Researcher: The target is a DUF2247 family protein from Bacillales, possibly a single domain of it: MYKTEIITKNGFDCNWSTLFIGRQFNLISALEVTNYAVKYLENNPNANNELMLELAWEQEEVKVDNILESITSDSSSEDMKREYHKWLYSTVKETYSHSSDEDIFEEIENIFSIFNTPENMYDFFRKVSDAFYYPHDSKNTIKELVEEFLETEKELIFK

The starting design is a 65-residue minibinder: STPAERSADFRQIIADSFAGFNRTIRAEKAANGGRISAAQYEEVRRAYRADFAKTFERFVEKYSQ

Backbone model:
């Protein structure tokens, strides 16, 4: 599981919808959500929102998820798509930064699975597979392919 | 007070509140043959969340002076 730090270290804003998407894909723990709520209340003491107080108090994973869903119930589909791309960008970048050349394909395959085989990753995944197994036939290195994918995802975050 | 002292105080307030909730649930179960209804559980939970909200107001007042 990740920490919200992988979002913020890339210069992306981390908000309630970021946490919600992170939970939907099992990328962060319920404890990470609760800790965010505690910090939020410490920094915004006059934001007397009953749901946020309840979230800081809550210890049960199912109830944490239900409260977080309620907090984000008014978020648009477009907002949620942006948060999805923040996670996809950040997990791919984090994985690439820490993976050996030997492990990189399997690690990207794991990300592909975590995000439920997203269509926008099909071409990238195929190219990385080709470059990994047939490097002498590939037009691009895995590094170049990852950088290109991350650039495309970043455009979707800031669109 | 320091940010670390404030954070520790707030986390202790949360821990104490949730521990009190658990003790109350255990006591209600003991009084009812080891069982608690969903309605009774939610009533206790609501009471402790209301108490926590009031305690949070006092926490804010303490650290805003």
């Amino acid at each position: 599981m990740y920490k919200t730090e992988i979002i913020t270290k890339n210069g992306f804003d981390c908000n309630w919808s970021t946490l919600f998407i992170g939970r939907q894909f099992n990328l962060i723990s319920a404890l990470e959500v609760t800790n965010y709520a505690v910090k939020y209340l410490e920094n915004n003491p006059n934001a007397n929102n009953e749901l946020m107080l309840e979230l800081a108090w809550e210890q049960e994973e199912v109830k944490v998820d239900n409260i977080l869903e309620s907090i984000t119930s008014d978020s648009s589909s477009e907002d949620m798509k942006r948060e999805y791309h923040k996670w996809l960008y950040s997990t791919v970048k984090e994985t690439y930064s820490h993976s050996s050349d030997e492990d990189i394909f399997e690690e990207i395959e794991n990300i592909f699975s975590i995000f439920n085989t997203p269509e926008n990753m099909y071409d990238f995944f195929r190219k990385v597979s080709d470059a990994f197994y047939y490097p002498h036939d590939s037009k691009n290195t895995i590094k170049e392919l990852v950088e290109e994918f991350l650039e495309t995802e970043k455009e979707l975050i800031f669109k | 007070s320091t940010p670390a002292e404030r954070s520790a105080d707030f986390r202790q307030i949360i821990a104490d509140s949730f521990a009190g909730f658990n003790r109350t649930i255990r006591a209600e179960k003991a009084a009812n043959g080891g069982r608690i209804s969903a309605a009774q559980y939610e009533e206790v939970r609501r009471a402790y969340r209301a108490d926590f909200a009031k305690t949070f107001e006092r926490f804010v007042e303490k650290y805003s002076q």

How does it sit?

Modeller: Structures and outcomes alike come from computer prediction, with nothing measured in an assay. Two binder helices lie against a mostly helical site. Binder F10, I14, F56 and V60 cover the area around target V38, L41 and P45. Binder S17, F18, F21 and F52 gather around target W57, while binder arginines pair with target E54 and E58.

Researcher: Binder S7 hydrogen-bonds to target E42, and binder F56 rests against target L41, P45 and L53. Does S7P+F56I make a better or a worse binder?

Modeller: A far worse one, by prediction, with no reliable placement on the target. Proline may disrupt the first helix and isoleucine may cover less surface, but their effects cannot be separated.

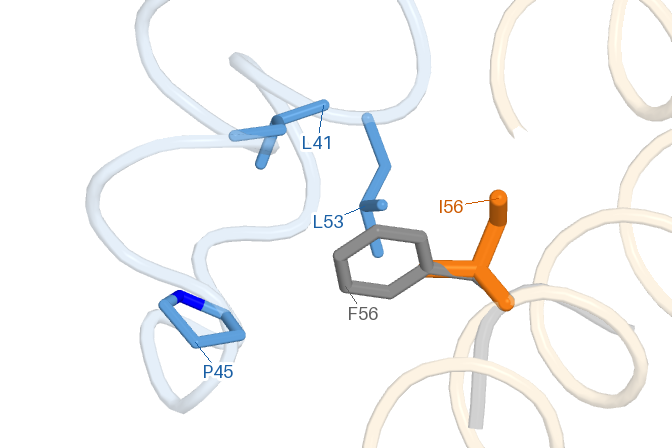
F56I beside target L41, P45 and L53, with the old side chain gray, the new one orange and target residues blue. Throughout, dashed lines are the polar contacts of just the one model drawn; the description keeps to bonds found in a majority of the models.

Researcher: Binder S17 hydrogen-bonds to target W57. Does S17K lose or gain affinity?

Modeller: It loses a great deal of predicted affinity, and the complex is no longer well defined. A long, charged lysine probably fits poorly where a small hydroxyl meets the tryptophan.

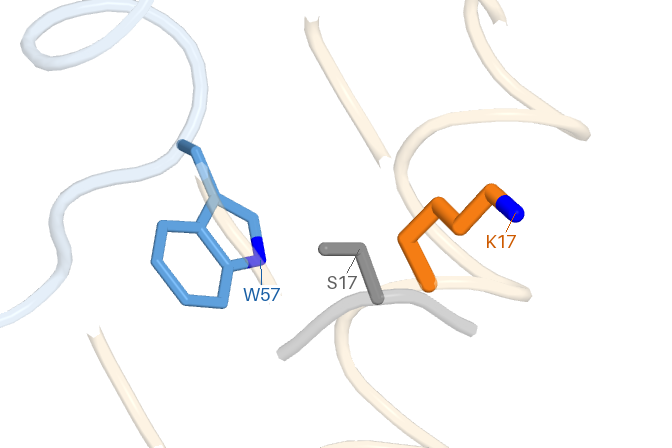
S17K beside target W57.

Researcher: S7H replaces the serine bonded to target E42. True or false: this variant and the starting design bind about equally?

Modeller: False; it is predicted to bind far better and becomes the best design so far. Histidine keeps the hydrogen bond and also lies against target E42, so its ring probably adds contact while still serving as a polar partner.

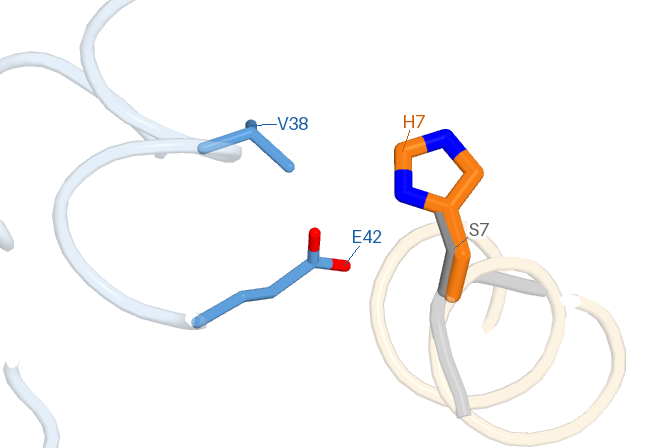
S7H near target V38 and E42.

Researcher: Can H7V, replacing that ring against target E42, be regarded as beneficial?

Modeller: No, the prediction is strongly detrimental, and no dependable binding arrangement emerges. Valine's side chain cannot hydrogen-bond, and its branching suits helices poorly; either could contribute.

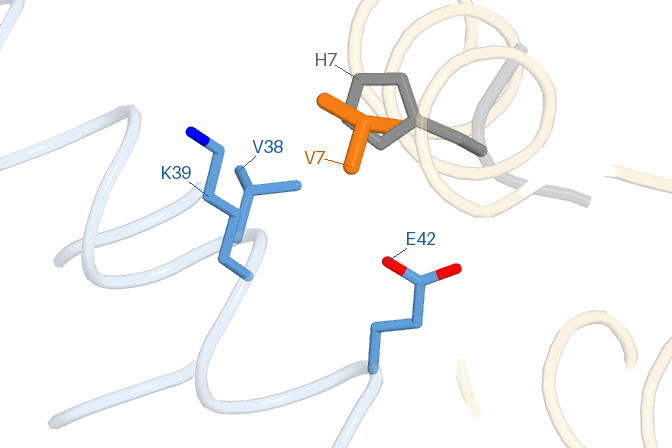
H7V near target V38, K39 and E42.

Researcher: Binder A38 and F59, on the second helix, make no consistent target contact. Is A38E+F59W an improvement or a regression over the S7H design?

Modeller: A predicted improvement, and both substitutions carry forward. Binder W59 now leans on target E42, while binder E38 still has no steady partner. The larger ring may supply the gain, though neither substitution is assessed alone.

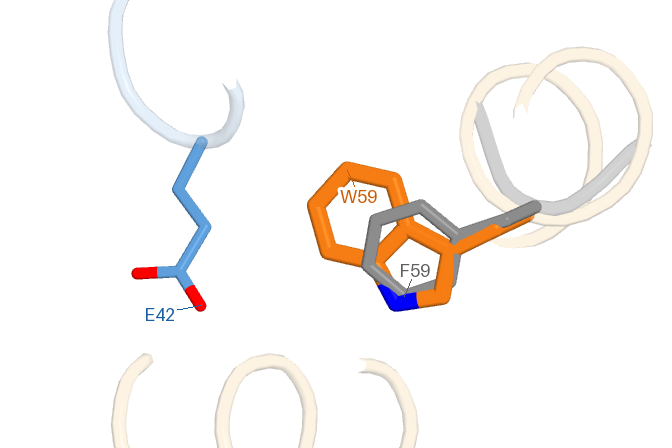
F59W beside target E42.

Researcher: Binder R11 hydrogen-bonds to target N35 and touches target V38. Does R11W make the binder better or worse?

Modeller: Far worse, as modelled. Tryptophan touches both residues but makes no hydrogen bond. Its rigid bulk may be hard to accommodate on this part of the target helix.

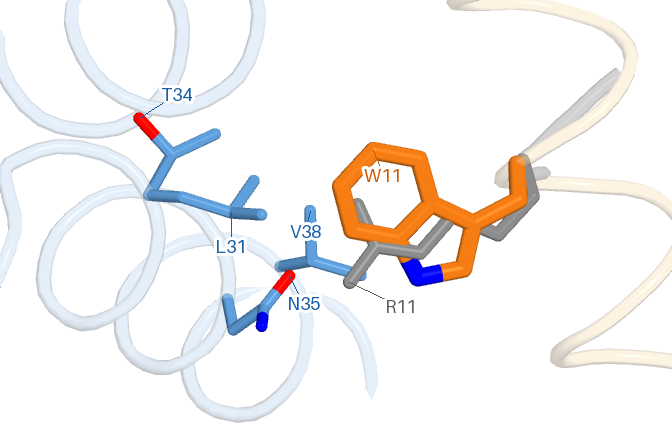
R11W near target L31, T34, N35 and V38.

Researcher: Binder H7 both bonds to and rests on target E42. With binder W59 now there too, does H7S lose or gain affinity?

Modeller: It loses predicted affinity, so histidine stays. Serine retains only the hydrogen bond, which again suggests that the ring's extra contact matters.

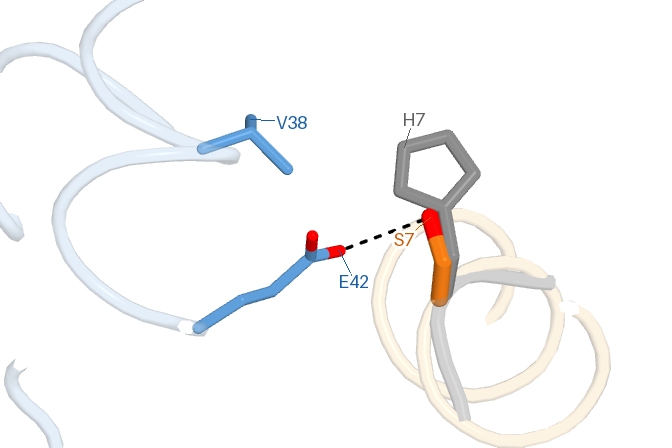
H7S near target V38 and E42.

Researcher: Binder E38 has no regular partner on the target. True or false: E38D binds about as well as the best design so far?

Modeller: True, they are computed to bind about equally, and glutamate remains. Aspartate has no lasting contact either, so shortening this side chain presumably changes little at the interface.

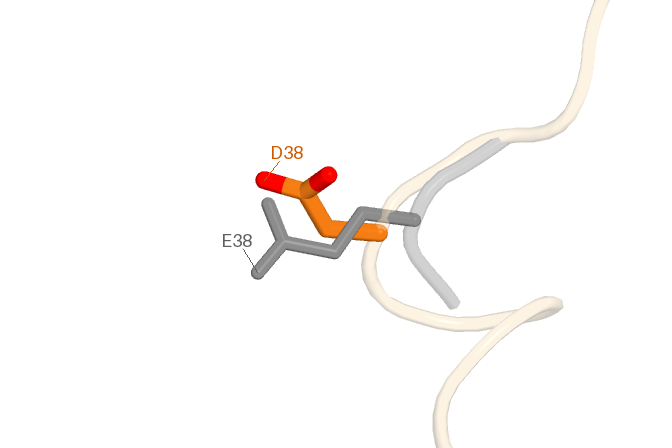
E38D, with no target residue close enough to be drawn.

Researcher: Binder F56 sits on target L41, P45 and L53. Is F56Y beneficial for engaging them?

Modeller: No, it is predicted to be inconsequential, and phenylalanine is kept. Tyrosine still touches target L41 and L53 and hydrogen-bonds to the L41 backbone, but loses P45. The gain and loss may cancel.

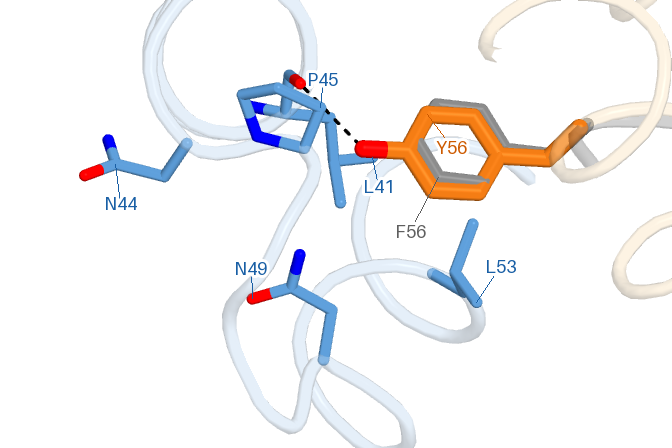
F56Y among target residues including L41, P45 and L53.

Researcher: R11T removes the arginine contacting target N35 and V38. Is that an improvement or a regression?

Modeller: Neither; predicted binding is on par, and arginine stays. Threonine only grazes target V38, the bond to N35 disappears, and binder F56 loses target P45. That bond therefore looks dispensable, pointing to bulk as the likelier problem with R11W.

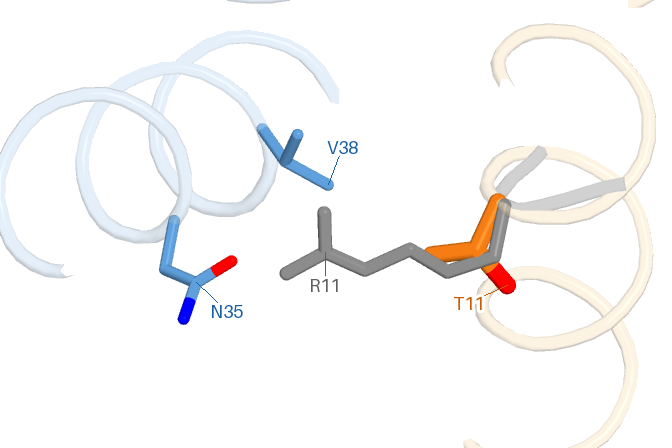
R11T near target N35 and V38.

Researcher: Binder F52 lies against target L53 and W57. Does F52V give a better or a worse binder?

Modeller: A worse one in the prediction. Valine reaches both residues but probably covers them less fully than an aromatic ring. Contacts also shift elsewhere: binder I14 gains target A56, for example, while binder E42 loses its salt bridge to target K63.

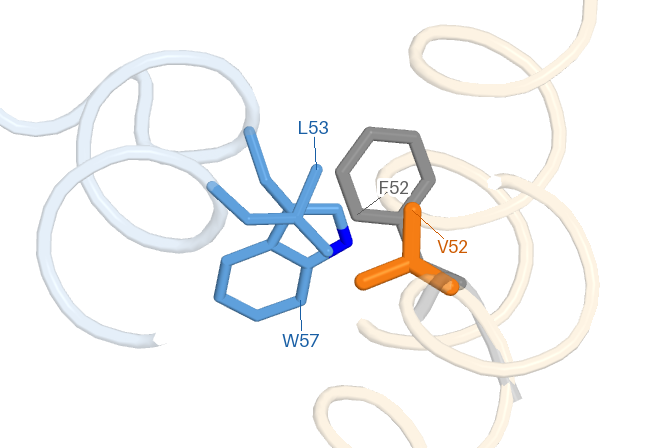
F52V beside target L53 and W57.

Researcher: Binder R49 touches target E54 and W57 and forms salt bridges with E54 and E58. Does R49L lose or gain affinity?

Modeller: It gains predicted affinity and becomes the best design so far. Leucine gives up the salt bridges but still touches target E54 and W57. Binder R45 picks up a salt bridge to target E54, and binder F18 reaches target E58. Leucine plausibly suits the tryptophan's nonpolar surface, leaving one arginine to serve both acids.

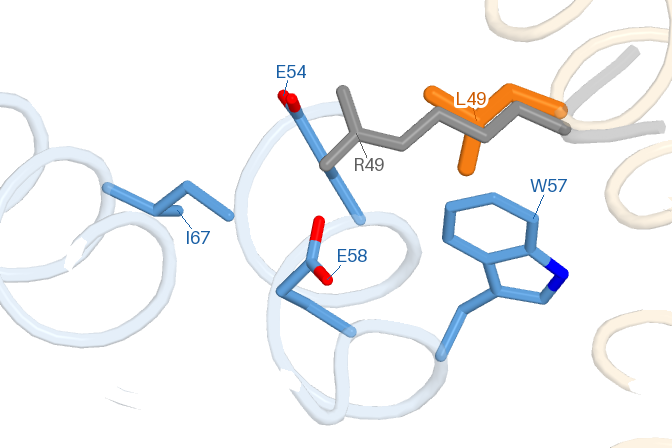
R49L near target E54, W57, E58 and I67.

Researcher: S17F puts an aromatic ring in place of the serine bonded to target W57. True or false: binding stays about equal?

Modeller: False; the variant is expected to bind far worse. Phenylalanine finds no stable contact, and the packing around target W57 rearranges, with binder I14 and Y48 gaining contact and R45 losing it. As with lysine, a large residue seems unable to replace the small hydrogen-bonding one.

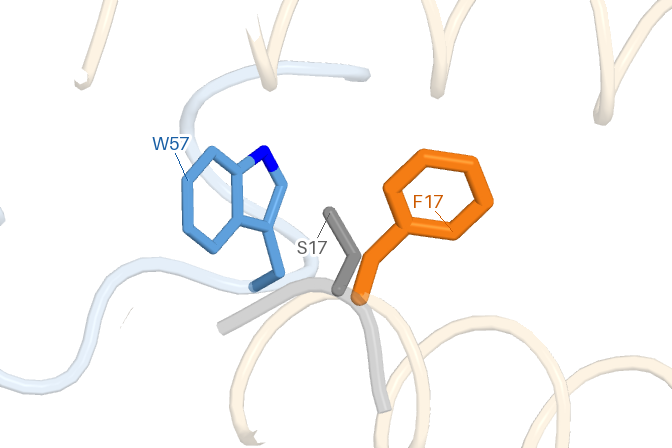
S17F beside target W57.

Researcher: S17Y+R45K changes that same serine along with binder R45, which touches target E54 and W57 and pairs with E54 and E58. Is this beneficial?

Modeller: No, it is computed to be highly detrimental. Tyrosine merely brushes target W57, and binder F52 loses contact with that ring. Lysine preserves the arginine's contacts, including its nearness to the like-charged target K63. The other variants at position 17 make tyrosine the likelier cause, without clearing lysine.

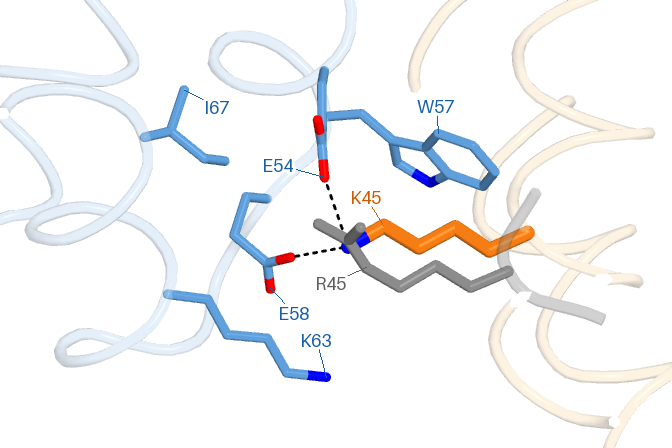
R45K among target residues including E54, W57, E58 and K63.

Researcher: Binder R45 bridges target E54 and E58, and binder L49 rests on target E54 and W57. Is R45H+L49N an improvement or a regression?

Modeller: A large predicted regression. Both new residues touch target E54 and W57, with histidine hydrogen-bonding to E58 and asparagine to W57, but the salt bridges are gone. Lost charge pairing, lost nonpolar surface or both could be responsible.

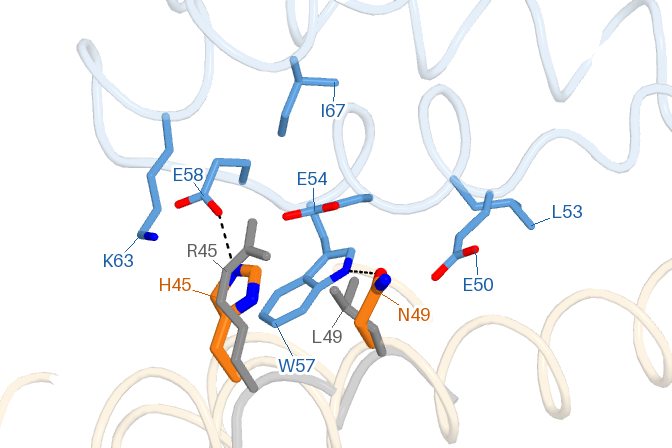
R45H+L49N among target residues including E54, W57 and E58.

Researcher: Binder F10 covers target V38, L41 and E42, and binder F21 touches target W57. Does F10E+F21N lose or gain affinity?

Modeller: Predicted affinity falls sharply, and the binder cannot be placed with confidence. Two aromatic side chains become polar, and the new glutamate may repel target E42. Their separate shares are unknown.

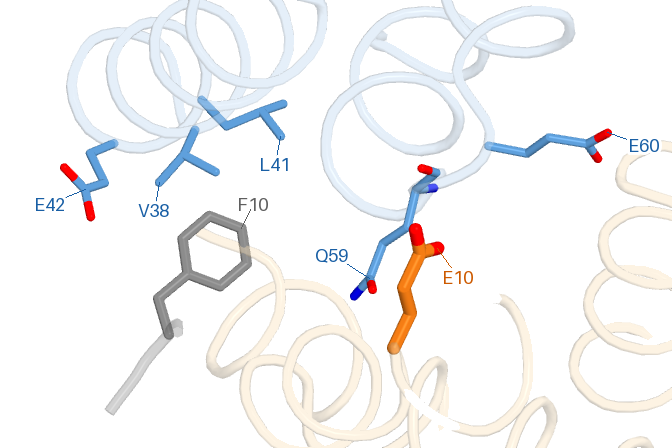
F10E, laid onto the earlier design's pose, near target residues including V38, L41 and E42.

Researcher: Which design is best overall?

Modeller: S7H+A38E+R49L+F59W, which has a confidently modelled interface and is predicted to bind far better than the start: STPAERHADFRQIIADSFAGFNRTIRAEKAANGGRISEAQYEEVRRAYLADFAKTFERWVEKYSQ

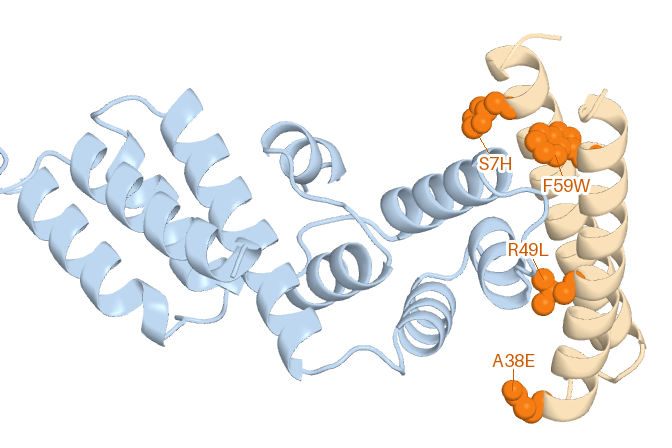
The whole final complex, with the target pale blue, the binder pale orange and side chains that differ from the start as orange spheres.

Researcher: What does this target want from a binder?

Modeller: The predictions favor surrounding target W57 with a small hydrogen-bonding serine at binder position 17, leucine at 49 and an aromatic ring at 52. Binder F18 and F21 complete that cluster, and binder R45 supplies positive charge for target E54 and E58, though no variant isolates these three.

Around target L41 and E42, they favor histidine at binder position 7, which both bonds and packs, and phenylalanine or tyrosine at 56. Binder F10 and W59 also appear useful, on the evidence of paired substitutions. Binder position 11 tolerates threonine, and 38 accepts either acid.

They argue against large residues at binder position 17, tryptophan at 11, and valine at 7 or 52. Less directly, they also discourage proline at 7 and polar replacements for the rings at 10 and 21.